# Substitutions in a minibinder against a DUF3301 domain-containing protein

The target is a DUF3301 domain-containing protein from a Cellvibrionales bacterium.

Target sequence: MSLSIYHILFLSLGLLLGWYFFSELKVRELTLQAARKHCQLMQVQLLDQSVGLYRVWFKRGADKRLHWWRNYQFEFTSTGEERYQGFIIVLGNRVESIDLGVHKFPDQEN

Starting binder sequence: SEEEERIEREQERLFRENVRLFGEMLEVMGEILGLDREIRRLAKKGNSPEIRREIRRLRREIRRLYRRGMRFFKQFMINTIIILAL

In silico complex, binder last:
């Protein structure tokens, strides 16, 4: 077939939509898995089994290239009754840091 | 020529396949978004063991849907490359 402008537009749309949607799901799933593992190591429970995108920015990585900087928020509990907030920073496709905010540490006061 | 007609028929077949694959991708996207809404709804109800188990079940289903959608998208990409190369 001869490739008309309509063929090219459709193919482009399919590539852009697929890439955008499935790339975002991949990063979100990676972030959620990291949150689960960190909460398990810190002996706290991840609430809602989800992370929410809190902030987006641009930042240079270790390779000196600009990457999407994503800060995800999640909630967890140490006692089962209270909700605390934690944050995960993802640079590109890589988790850079996980920070559990202020929460009760029964053995941390000592 | 016969060769050119065969190539054009193959391009048309692949393009029609991509139209089908696009529809499948949209369906998967909609299902994933629907399950995500259901997870948020359940999370608002509480944090009981039953609710946590149901949320885990729904996340397993989202992972299955993600893999299926990626198969459709990869085939869409492959077909696109072949269409443009012919």
């Amino acid at each position: 077939m001869s490739l008309s402008i309509y063929h090219i537009l459709f193919l482009s749309l399919g590539l852009l939509l697929g890439w955008y949607f499935f790339s975002e799901l991949k990063v979100r799933e990676l972030t959620l898995q990291a949150a689960r593992k960190h909460c398990q190591l810190m002996q706290v429970q991840l609430l809602d089994q989800s992370v929410g995108l809190y902030r987006v920015w641009f930042k240079r990585g270790a390779d000196k290239r600009l990457h999407w900087w994503r800060n995800y928020q999640f909630e967890f509990t140490s006692t089962g009754e209270e909700r605390y907030q934690g944050f995960i920073i993802v640079l590109g496709n890589r988790v850079e840091s996980i920070d559990l905010g202020v929460h009760k540490f029964p053995d941390q006061e000592n | 020529s016969e060769e050119e007609e065969r190539i054009e028929r193959e391009q048309e077949r692949l393009f029609r396949e991509n139209v089908r694959l696009f529809g499948e991708m949209l369906e998967v996207m909609g299902e994933i978004l629907g399950l995500d809404r259901e997870i948020r709804r359940l999370a608002k109800k509480g944090n009981s063991p039953e609710i946590r188990r149901e949320i885990r079940r729904l996340r397993r289903e989202i992972r299955r849907l993600y893999r299926r959608g990626m198969r459709f998208f990869k085939q869409f990409m492959i077909n696109t490359i072949i269409i443009l190369a012919l």

All structures and binding outcomes here come from computed models of the interface, not from measurement.

## 1. E12W, V19F and N47I

The predicted affinity of the E12W/V19F/N47I mutant shows no departure from the incumbent, initially the starting design. In binder helix 1, W12 contacts target H7 where E12 touched target M1, and F19 keeps the valine's contact with target F10. Loop residue 47 goes from grazing the target to no steady contact. The added hydrophobic bulk is not carried forward.

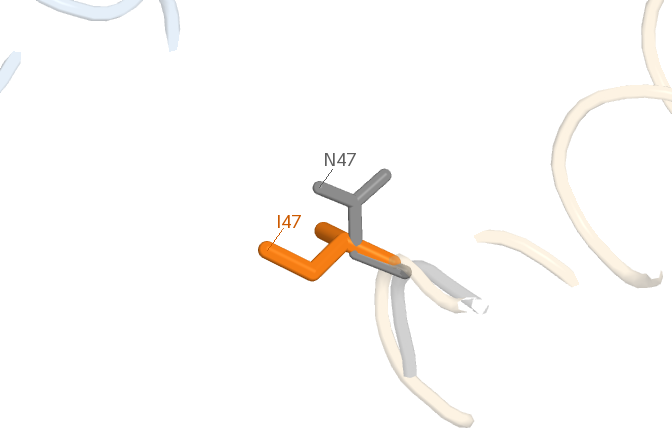
N47I with the old binder laid onto the new pose and no target residue near enough to draw; close-ups show old side chains gray, new ones orange and target residues blue. Only one of the repeated predictions is pictured each time, with dashes for its possible hydrogen bonds; the text counts only contacts that most of the models share.

## 2. Y66I, M70F and F73H

Introducing Y66I, M70F and F73H into binder helix 2 improves predicted binding. I66 keeps target L25 and trades target F22 for K26. F70 reaches target W19, F22 and K26, where methionine met only F22. H73 gives up target F22 but retains L15, G18 and W19, adding hydrogen bonds to the L15 and W19 backbone. Binder V28 and I32 also gain contact with target F22.

Better packing around the target's aromatic rings may be responsible, although no substitution can be credited individually. All three enter the incumbent.

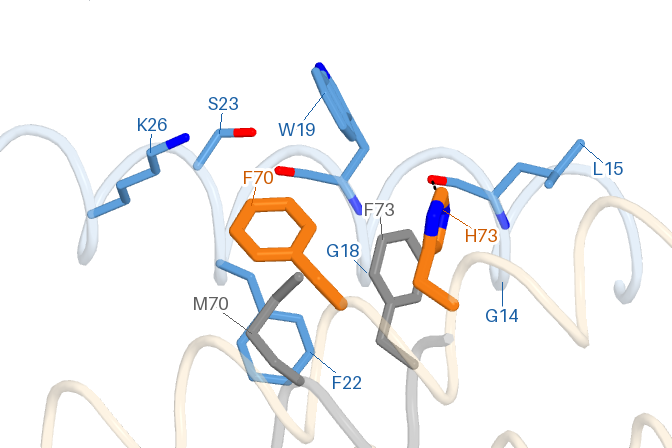
F73H and M70F with target L15, G18, W19, F22, S23 and K26.

## 3. I62V

With I62V, predicted binding is about equal to the incumbent's. Both side chains lie against target E29 from binder helix 2, so the extra carbon of isoleucine appears dispensable. I62 is retained.

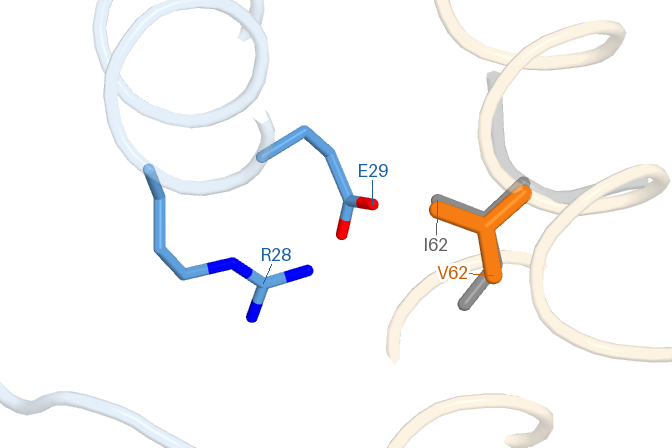
I62V with target R28 and E29.

## 4. A43V

The A43V mutant is predicted to bind as effectively as the incumbent. In binder helix 1, valine rests against target loop residue D48, which alanine only brushes. A small nonpolar contact with an acidic residue probably offers little, and A43 stays.

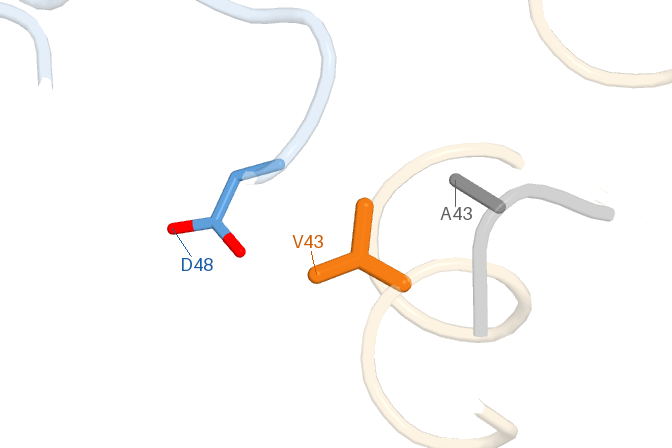
A43V with target D48.

## 5. F15L

F15L is best read as neutral for predicted binding. In binder helix 1, phenylalanine touches target M1, H7, F10 and L11, whereas leucine keeps only H7 and L11. Binder E8 also loses its hold on target M1. A smaller hydrophobic side chain seems sufficient, though the incumbent keeps F15.

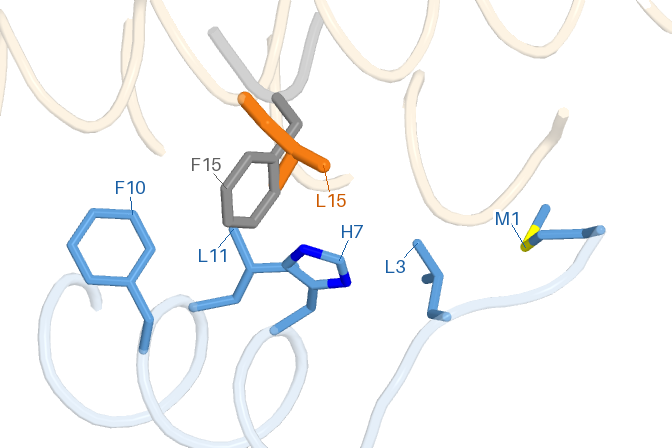
F15L with target M1, L3, H7, F10 and L11.

## 6. Q11W, E12D and I66Y

Under Q11W, E12D and I66Y, predicted affinity goes down. Binder W11 exchanges the glutamine's hydrogen bond to the target M1 backbone for contacts with target L3 and H7, and D12 makes no steady contact. Y66 leaves target L25 and K26 to hydrogen-bond with E24 as the pose shifts. The bulkier rings may disturb the fit, but their effects cannot be separated here. The mutant is discarded.

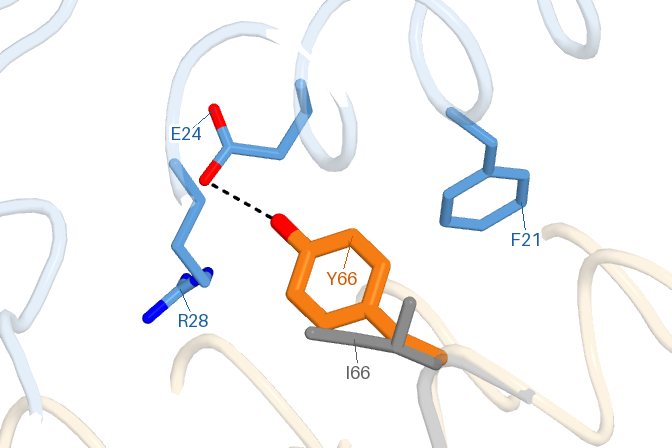
I66Y with target F21, E24 and R28, the old binder laid onto the new pose.

## 7. V19I, R59V and I83T

The predicted affinity of the V19I/R59V/I83T mutant falls far below the incumbent's, and the model cannot place the binder reliably. In the incumbent, V19 touches target F10 and I83 touches target L3 and L11. Binder R59 forms a salt bridge with target E29, contacts L32 and hydrogen-bonds to the Q49 backbone.

Valine cannot reproduce those polar bonds, and threonine puts a hydroxyl among leucines. Either could contribute, but no substitution is isolated, and none is kept.

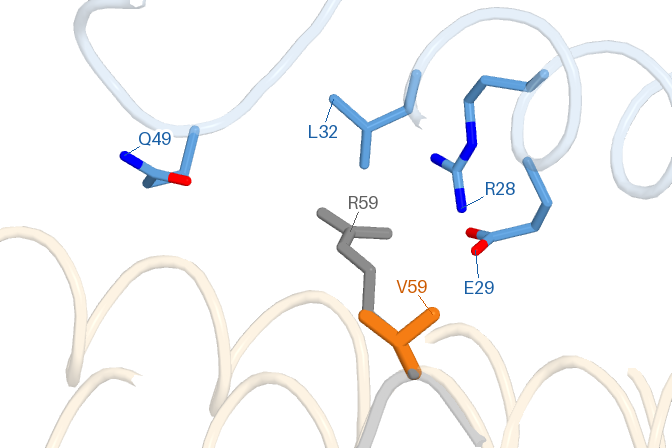
R59V laid onto the earlier design's pose, with target R28, E29, L32 and Q49.

## 8. F15E

Introducing F15E produces a large decline in predicted binding, leaving no dependable pose. Glutamate replaces a binder ring that sits among target M1, H7, F10 and L11. Since leucine is tolerated here, the likely cause is the cost of burying a charge in a mostly nonpolar site, more than the loss of aromaticity. F15 remains.

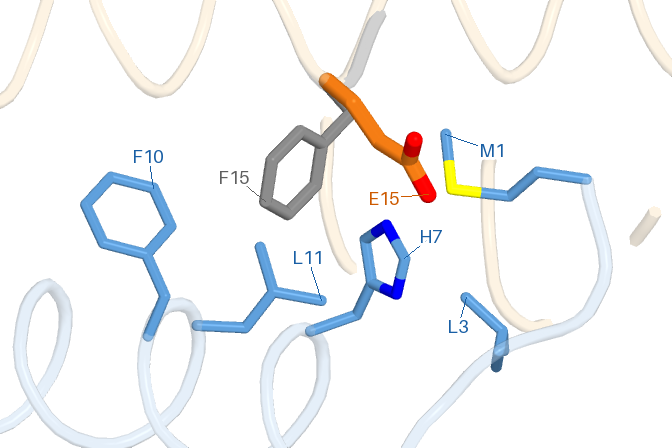
F15E laid onto the earlier design's pose, with target M1, L3, H7, F10 and L11.

## 9. H73T

With H73T, predicted binding roughly matches the incumbent's. Binder T73 still touches target G18 and W19 but loses the L15 contact and both backbone hydrogen bonds. Those bonds therefore seem unnecessary, and are unlikely to explain the gain in mutant 2. H73 is retained.

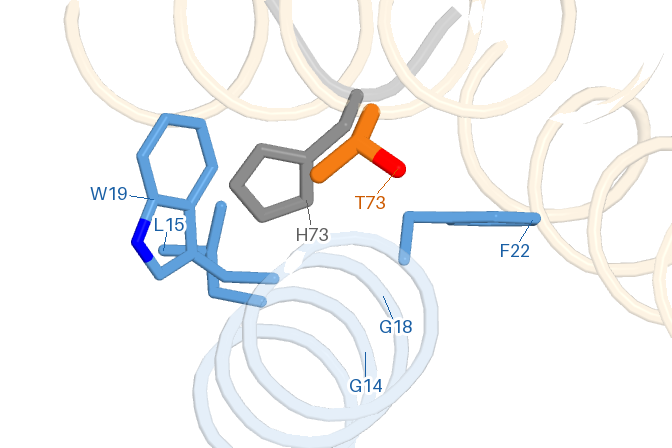
H73T with target G14, L15, G18, W19 and F22.

## 10. N18R

The N18R mutant is predicted to be a far weaker binder than the incumbent. In binder helix 1, asparagine only skims target F10 and L11, whereas arginine presses against L11. A long, charged side chain plausibly suits this hydrophobic surface poorly. Binder E8 and F15 also lose target M1, but similar losses are harmless in mutant 5. N18 stays.

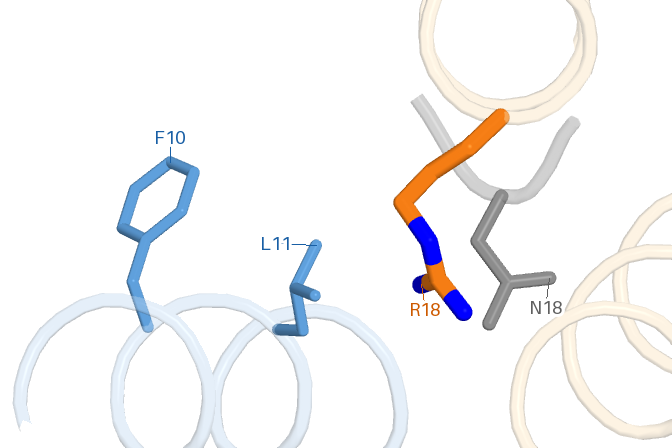
N18R with target F10 and L11.

## 11. R63K

R63K appears inconsequential for predicted binding. Either basic residue in binder helix 2 makes only marginal contact with target E29 and Q33, so the exchange alters neither charge nor packing appreciably. It is not adopted.

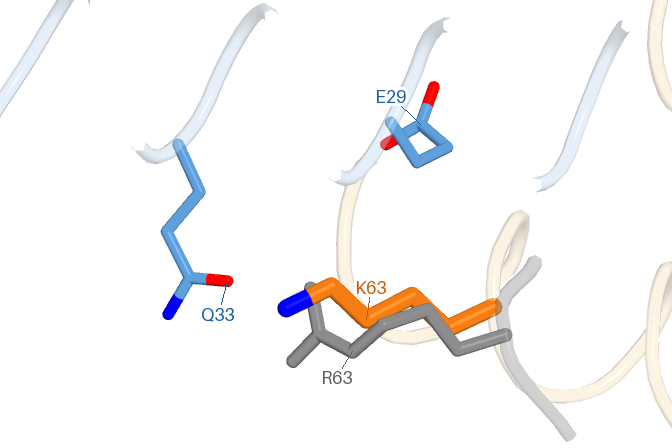
R63K with target E29 and Q33.

## 12. Q11Y, F76M and T80V

Under Q11Y, F76M and T80V, predicted affinity holds steady. Binder Y11 touches target M1 without the glutamine's hydrogen bond. In binder helix 2, F76 spans target F10, L11, G14 and L15, while M76 keeps only L15. V80 adds target L15 to the threonine's contact with L11. Gains and losses may offset each other, and the incumbent is unchanged.

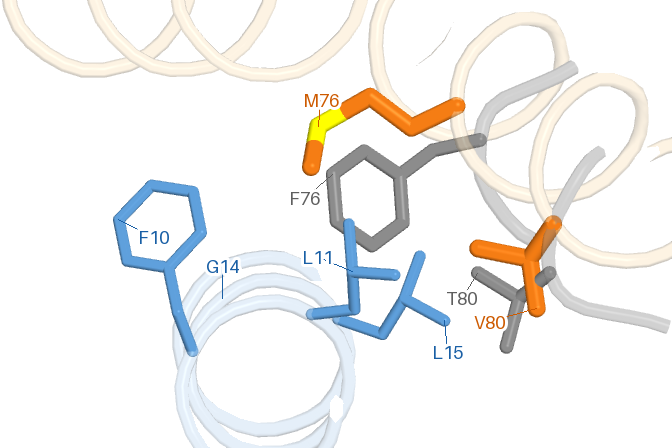
F76M and T80V with target F10, L11, G14 and L15.

## 13. I66F

Predicted affinity for the I66F mutant declines from the incumbent's. Binder F66 keeps target L25 but swaps K26 for F22, while binder M25, V28 and I32 all lose target F22. The ring may disrupt packing that helix 1 otherwise supplies, which would also fit the gain when tyrosine leaves this position in mutant 2. I66 is retained.

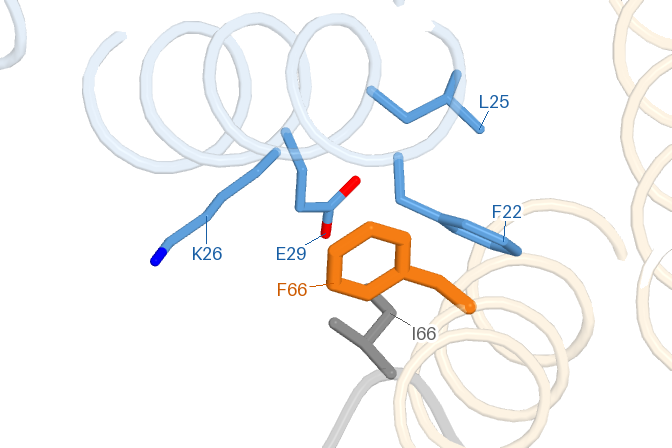
I66F with target F22, L25, K26 and E29.

## 14. E8Y

Introducing E8Y brings no shift in predicted binding. Near the start of binder helix 1, both residues touch target M1 and form a backbone-to-backbone hydrogen bond with it. Such a bond needs no particular side chain, which may explain the tolerance. E8 stays.

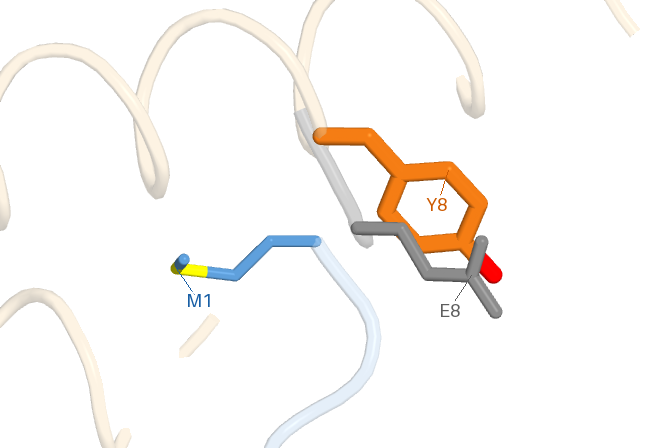
E8Y with target M1.

## 15. I66R

With I66R, predicted binding is weaker than the incumbent's. Binder R66 keeps target L25, loses K26 and gains a salt bridge with E29, while binder I32 moves from target F22 to F21. The new charge pair does not yield a net benefit. Together with the aromatic variants, this suggests a preference for a compact aliphatic side chain, and I66 remains.

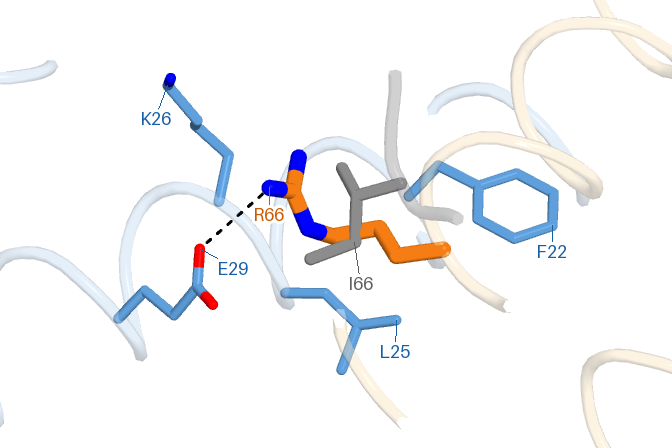
I66R with target F22, L25, K26 and E29.

## 16. M77L

The M77L mutant is predicted to bind as well as the incumbent. Both residues contact target L15 from binder helix 2, and their similar size and hydrophobicity probably make them interchangeable. M77 is kept.

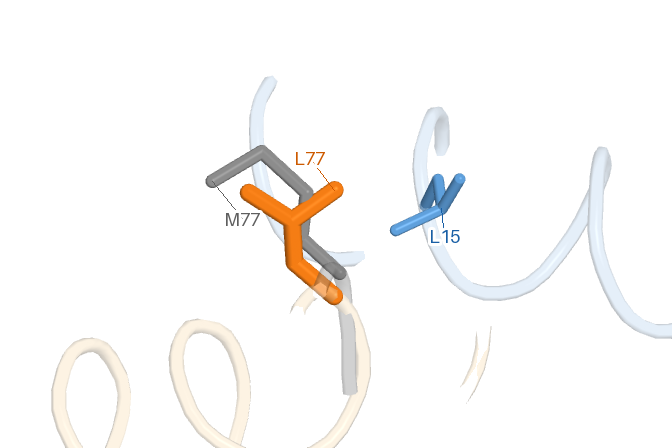
M77L with target L15.

## 17. D36N

D36N registers as a gain for predicted binding. In binder helix 1, aspartate forms a salt bridge with target R28 but also lies near the like charge of target E29. Neutral asparagine loses the bridge and just grazes E29, and binder R59 no longer sits close to target R28.

Relief of repulsion may outweigh the lost bridge. However, the close approach of D36 to target E29 also disappears in mutant 4 without benefit, so the contacts explain the gain only partly. N36 joins the incumbent.

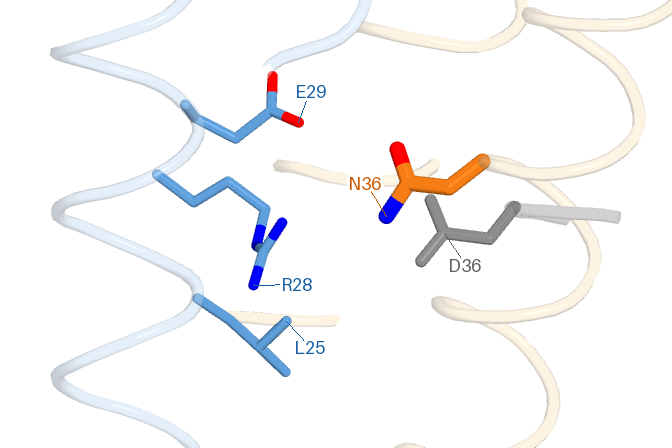
D36N with target L25, R28 and E29.

## 18. M29Y

Under M29Y, predicted affinity goes up. In binder helix 1, methionine touches target F21 and F22, whereas tyrosine lies against F21 and L25. Its broad, rigid ring may cover this hydrophobic patch better than a flexible chain does. Y29 is carried forward.

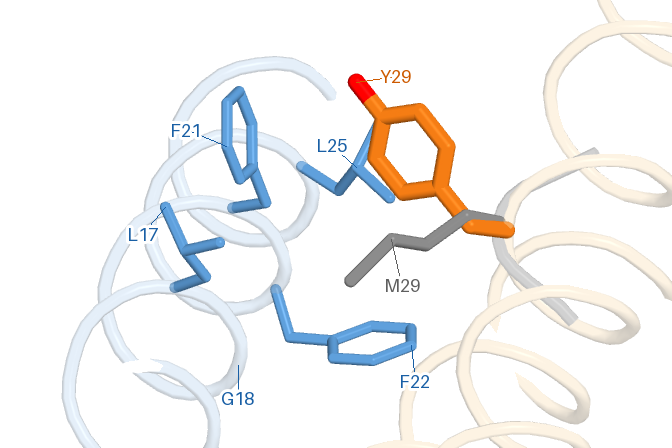
M29Y with target L17, G18, F21, F22 and L25.

## Final design and target preferences

The best design combines M29Y, D36N, Y66I, M70F and F73H. Its interface is confidently modelled, and its predicted binding is far stronger than that of the starting design.

Final binder sequence: SEEEERIEREQERLFRENVRLFGEMLEVYGEILGLNREIRRLAKKGNSPEIRREIRRLRREIRRLIRRGFRFHKQFMINTIIILAL

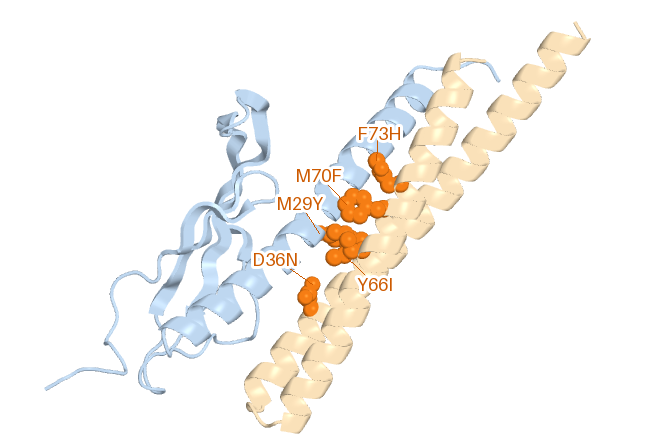
The final complex, with the target pale blue, the binder pale orange and side chains that differ from the start as orange spheres.

The predictions favor nonpolar coverage of the target's helical surface from H7 to K26. Around target F10, L11, G14 and L15, this comes from binder F15, V19, F22, F76, M77, T80 and I83. Position 15 accepts phenylalanine or leucine, and position 77 methionine or leucine. Charge near this patch is strongly disfavored, whether glutamate at binder position 15 or arginine at 18.

Around target W19, F21, F22, L25 and K26, the models favor tyrosine at binder position 29 and compact isoleucine at 66, where phenylalanine and arginine both lower predicted affinity. F70 covers the target's W19 and F22 rings, although its contribution is not isolated. Binder position 73 accepts histidine or threonine and appears not to need its hydrogen bonds.

Beside target R28 and E29, the predictions prefer neutral asparagine to aspartate at binder position 36. Binder R59 links target E29 and Q49 and is prudent to keep, though it is replaced only in combination. The substitutions tried at binder positions 8, 43, 62 and 63 make little predicted difference, and an extra contact or salt bridge does not by itself ensure a gain.